Mutating a minibinder against an Actinomycetes oxidoreductase

The target is an oxidoreductase from Actinomycetes: MSTALAAAERPTTTVEETVPHAPADTGARPAVGRAATRLADVDPLELRRTFGHFPQGVVVVAAEVDGRPEGLVASTFTIGVSLEPPLATVAVQHSSTTWPKLAGADTELGVSLIGHGQSELCRKIASKDRESRFTGLRTSIGTGGSITLEGAPVTFTTRIYDQVRAGDHDIVVLELLDLAVEDSAEALVFHQSEFKSLGPLSPEA

The starting design is a helical minibinder of 71 residues: SRYTIQEYIQILIFKLILEAGDSPSAEEVIDRLQEAKNADEALEVLEEALDDSENRDVIQEALEDLKERFF

The site has a hydrophobic patch, formed by target Val58, Val73, Phe190 and Phe195, which receives the binder's first helix, with target Arg123 and Glu194 alongside. The following binder loop meets target Ser96 to Thr98. Helix 2 faces target Lys128, Arg130 and Arg133, while helix 4 lies against target Leu45, Arg48 and Arg49.

All structures and binding outcomes here are predictions, with no measurements behind them. Each candidate is built on and compared with the reference, meaning the best design so far.

The first candidate, Glu61Met in helix 4, is predicted to be equivalent to the starting design. Glutamate forms a salt bridge with target Arg48 and rests against Leu45 and Arg49. Methionine gives up the charge but lies along both arginines, which may compensate. The reference stays unchanged.

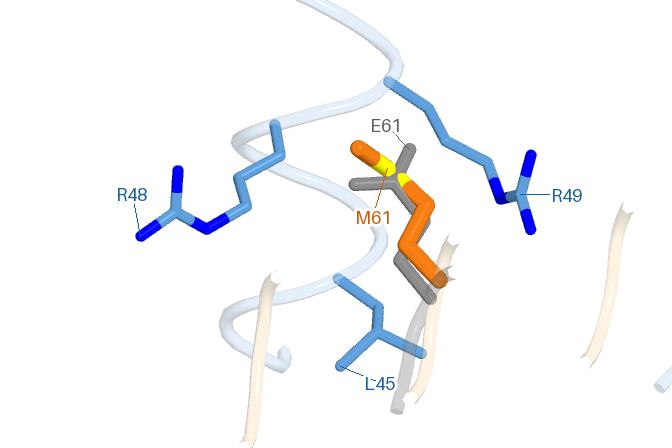
Glu61Met beside target Leu45, Arg48 and Arg49, with the old side chain gray, the new one orange and target residues blue. Each close-up shows one of several predicted models, with close polar atoms joined by dashes; a bond that most other predictions lack is treated as absent in the text.

In silico, Glu27Arg with Asp65His should not appreciably alter affinity. In helix 2, residue 27 trades salt bridges to target Arg130 and Arg133 for hydrogen bonds to Thr98 and the backbone of residues 125 to 127, bringing positive charge near Arg133. In helix 4, His65 loses the bridge to target Arg49. Gains and losses may cancel, and neither mutation is kept.

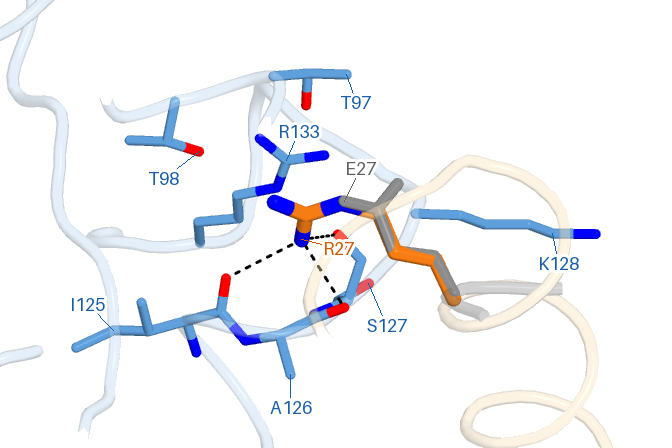
Glu27Arg among target Thr98, Ile125 to Lys128, and Arg133.

Against the reference, Phe14Asp wins on predicted affinity. In helix 1, the phenylalanine touches target Ser119, Arg123 and Phe195. Aspartate still reaches Phe195 and forms a salt bridge with Arg123, suggesting that this edge of the hydrophobic patch rewards complementary charge more than bulk. Binder Glu19 and Asp22 also gain polar contacts. This candidate becomes the reference.

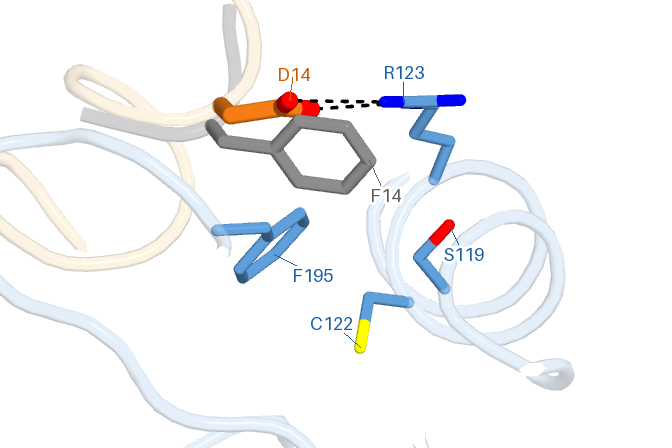
Phe14Asp with target Ser119, Cys122, Arg123 and Phe195.

According to the model, Ile11Arg in helix 1 decreases binding. Isoleucine sits against target Glu194, and arginine turns that contact into a salt bridge, while binder Asp65 loses its bridge to target Arg49. Perhaps the new ion pair cannot repay the cost of desolvating and ordering a long side chain. Ile11 stays.

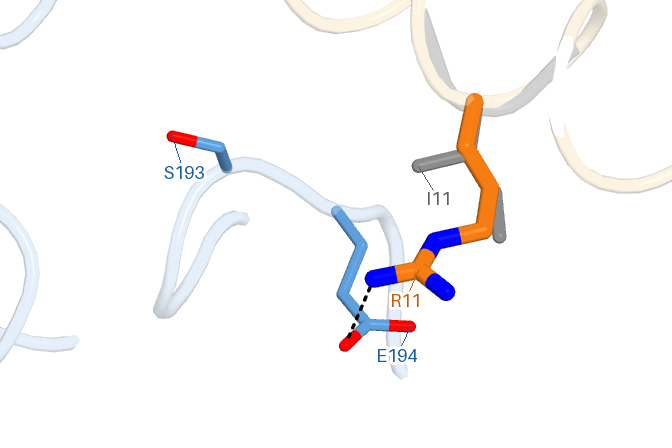
Ile11Arg near target Ser193 and Glu194.

Next comes Ala20Gly with Val58Ile, and predicted affinity worsens. Binder residue 20, at the end of helix 1, still only grazes target Gln93, and residue 58 in helix 4 still leans on target Arg48. The losses appear at binder Asp22, which gives up bridges to target Arg130 and Arg133. The local contacts offer no explanation, and the pair is dropped.

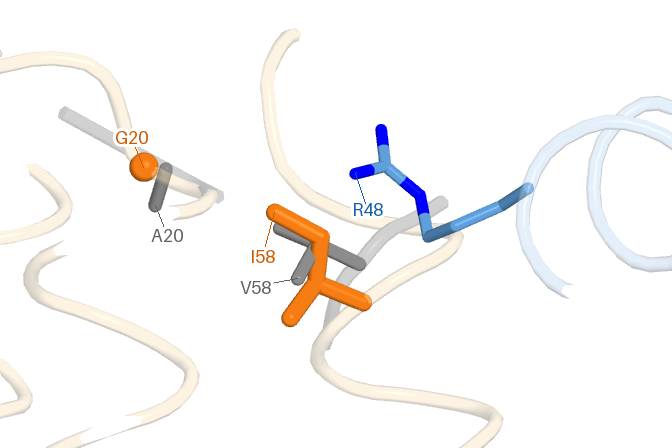
Val58Ile and Ala20Gly, with target Arg48.

Ala20Gly alone is computed to match the reference. Both residues make only glancing contact with target Gln93, and no other contact changes. This points to Val58Ile, or the combination, as the source of the preceding loss. The reference keeps its alanine.

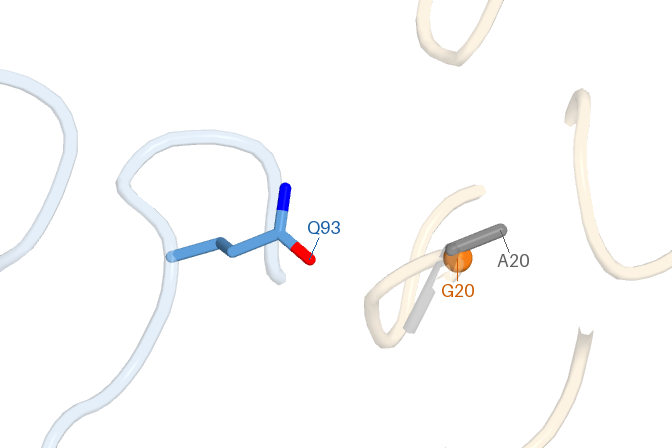
Ala20Gly beside target Gln93.

In silico, Glu61Gln should leave affinity about where it is. In the current reference, this glutamate bridges target Arg48 and Arg49; glutamine simply rests against Arg49. As with methionine, the charge here looks dispensable. The mutation is not adopted.

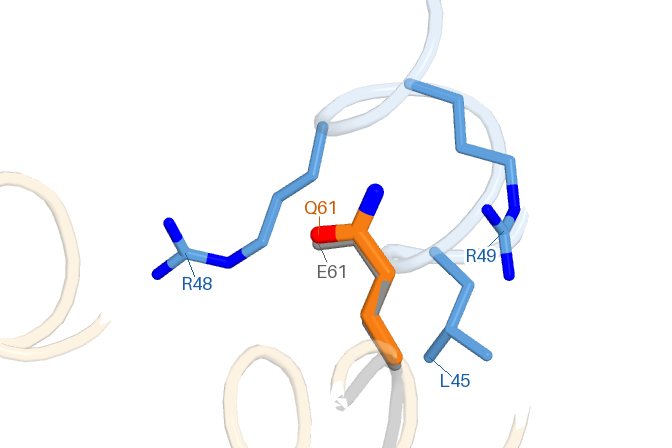
Glu61Gln with target Leu45, Arg48 and Arg49.

The candidate combining Ile11Arg and Val58Ile loses to the reference on predicted affinity. Arg11 again pairs with target Glu194, and Ile58 keeps valine's contact with target Arg48. Despite new backbone hydrogen bonds around the binder loop, Glu19 loses its bridge to target Arg48, and Asp22 its bridges to target Arg130 and Arg133. The result agrees with Ile11Arg alone, and both mutations are discarded.

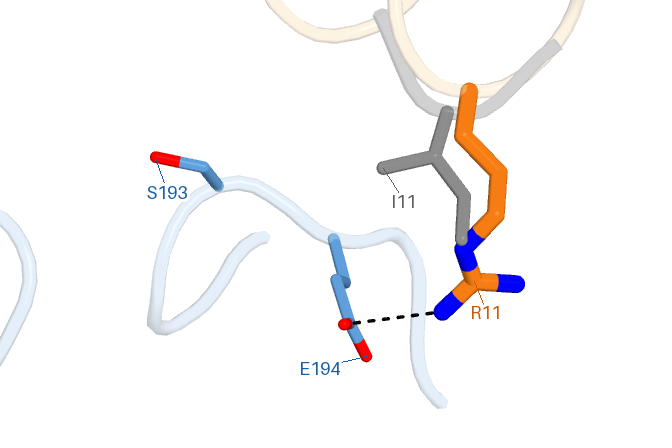
Ile11Arg alongside target Ser193 and Glu194.

According to the model, Leu18Ile with Ala20Gly increases binding. In helix 1, Leu18 touches target Val73, Ala74, Ser75, Phe190 and Phe195. Isoleucine keeps both aromatic partners and exchanges the others for target Val58. Gly20 still only brushes target Gln93, but its neighbour Gly21 gains a backbone-to-backbone hydrogen bond with target Ser96.

Since Ala20Gly alone is neutral, a better fit of the beta-branched isoleucine is a plausible cause, though glycine's flexibility may help in combination. Both mutations enter the reference.

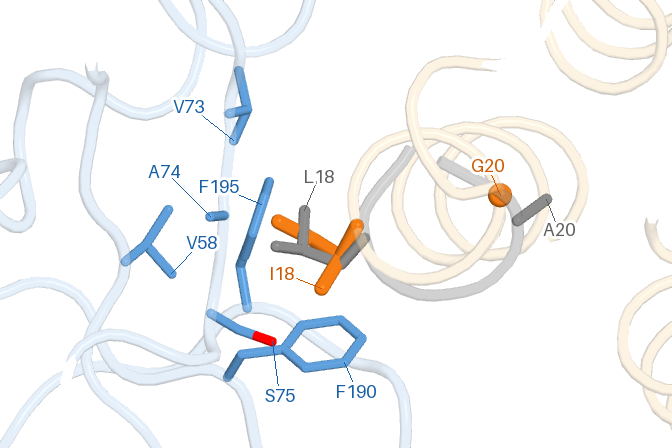
Leu18Ile and Ala20Gly, with target Val58, Val73 to Ser75, Phe190 and Phe195.

With Gln34Glu and Asp57Thr, predicted affinity is maintained. Residue 34 in helix 2 goes from no stable contact to a marginal one with target Arg123. In helix 4, Asp57 only skims target Pro44, Leu45 and Arg48, whereas threonine hydrogen-bonds to Arg48. These peripheral contacts seem to add little, and neither mutation is retained.

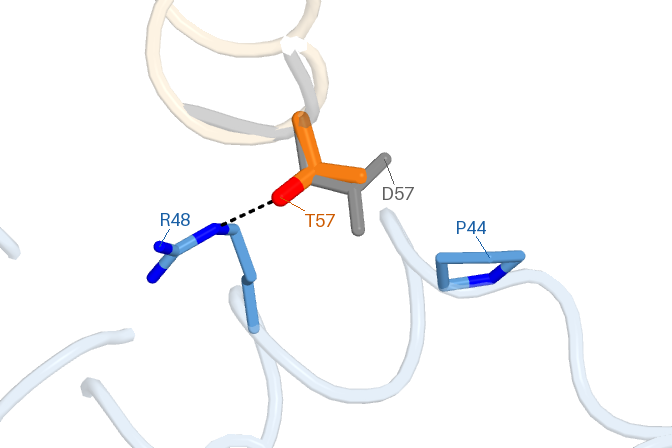
Asp57Thr near target Pro44 and Arg48.

Asp57Thr with Val58Ile is also computed to be equivalent to the reference. Threonine now settles against target Pro44, Leu45 and Arg48, and binder residue 58 stays on Arg48, but Gly21 loses its bond to target Ser96. Val58Ile therefore does not always bring a loss, although no candidate carrying it has improved. The reference stands.

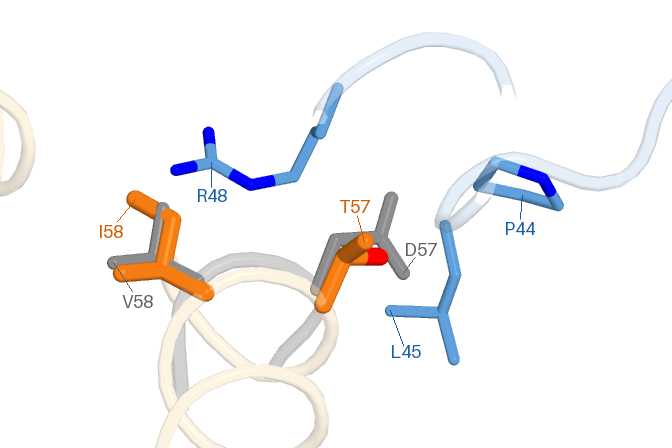
Asp57Thr and Val58Ile, with target Pro44, Leu45 and Arg48.

In silico, Leu12Phe should lower affinity. Neither side chain at this helix 1 position holds a target contact, yet helix 4 loses interactions with target Leu45, Arg48 and Arg49. The larger ring may disturb how the binder's helices fit together. Leu12 stays.

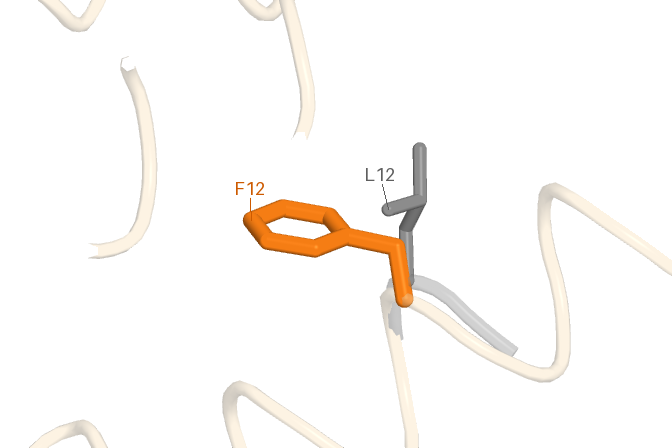
Leu12Phe, with no target residue close enough to draw.

Against the reference, Ile11Arg with Val29Thr loses heavily on predicted affinity. Arg11 once more adds a bridge to target Glu194, while binder Glu19 and Gly21 lose bonds to target Arg48, Gln93 and Ser96. Residue 29 in helix 2 has no lasting target contact in either form, so a polar threonine might unsettle the binder itself, but its share is not isolated. Neither is kept.

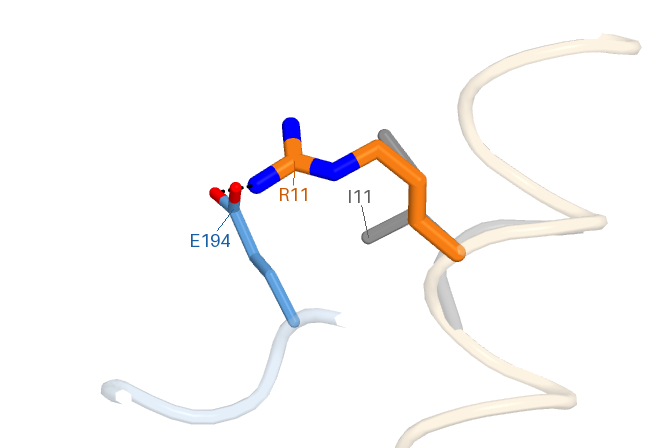
Ile11Arg near target Glu194, with the old binder laid onto the new pose.

According to the model, Asp22Glu with Val58Asp greatly decreases binding. In the binder loop, Asp22 hydrogen-bonds to target Ser96, Thr97 and Thr98. Glutamate, one methylene longer, keeps Ser96 and Thr98 and reaches Leu72, but loses the bonds to Thr97's backbone. Binder Asp58 adds a salt bridge to target Arg48 while Glu19 loses its own, possibly through competition. Either mutation could be responsible, and both are dropped.

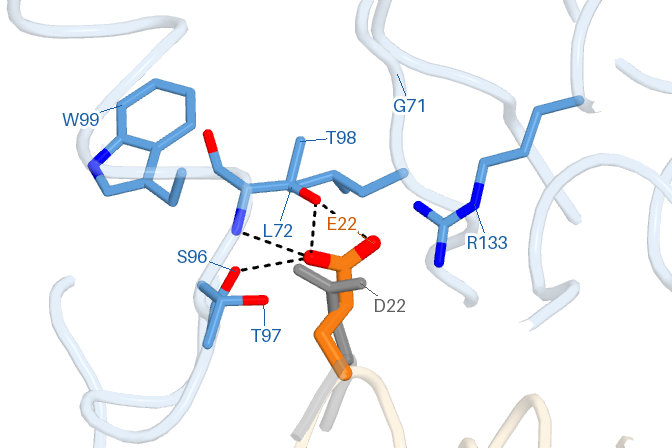
Asp22Glu among target Leu72, Ser96 to Trp99, and Arg133.

With Glu48Asp in binder helix 3, predicted affinity holds steady. Neither acid engages the target consistently and the charge is conserved, so a tie is reasonable, even though binder Glu64 slips off target Leu45. The reference is unchanged.

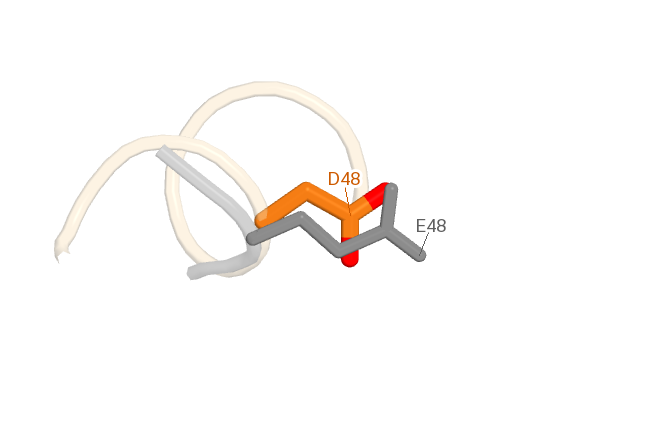
Glu48Asp, with no target residue near enough to show.

Asp57Thr alone is computed to be on a par with the reference. Threonine replaces aspartate's faint contacts with a hydrogen bond to target Arg48, and binder Glu61 gains contact with that arginine as Glu64 leaves target Leu45. As in both pairings, there is no clear benefit, and it is not kept.

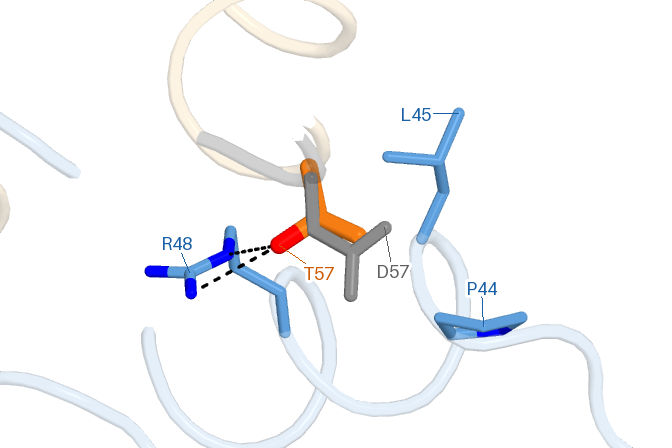
Asp57Thr beside target Pro44, Leu45 and Arg48.

The best design carries Phe14Asp, Leu18Ile and Ala20Gly, and is predicted to bind far better than the start, with a confidently modelled interface: SRYTIQEYIQILIDKLIIEGGDSPSAEEVIDRLQEAKNADEALEVLEEALDDSENRDVIQEALEDLKERFF

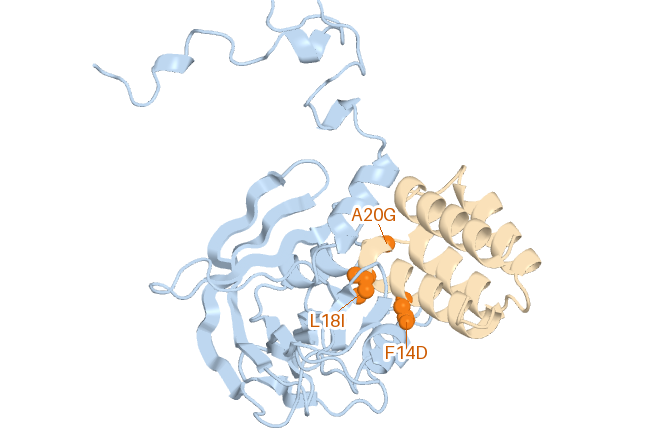
The final complex, with the target pale blue, the binder pale orange and the side chains that differ from the start as orange spheres.

The predictions favor a hydrophobic centre bordered by well-placed acids. On binder helix 1, that means isoleucines at 17 and 18 over the hydrophobic patch, aspartate at 14 for target Arg123, and isoleucine at 11 against target Glu194. The favored design also retains Glu19 for target Arg48, and presents Gly21 and the short Asp22 to target Ser96 to Thr98, with glycine tolerated at 20. Acids on helices 2 and 4 complement the basic surface, although those at 27, 57, 61 and 65 appear replaceable.

The predictions disfavor arginine at binder position 11, phenylalanine at 12, and a longer acid at 22 combined with an acid at 58, where nothing tried improves on valine. A new salt bridge is not enough to raise predicted affinity, and is best weighed against the contacts lost elsewhere.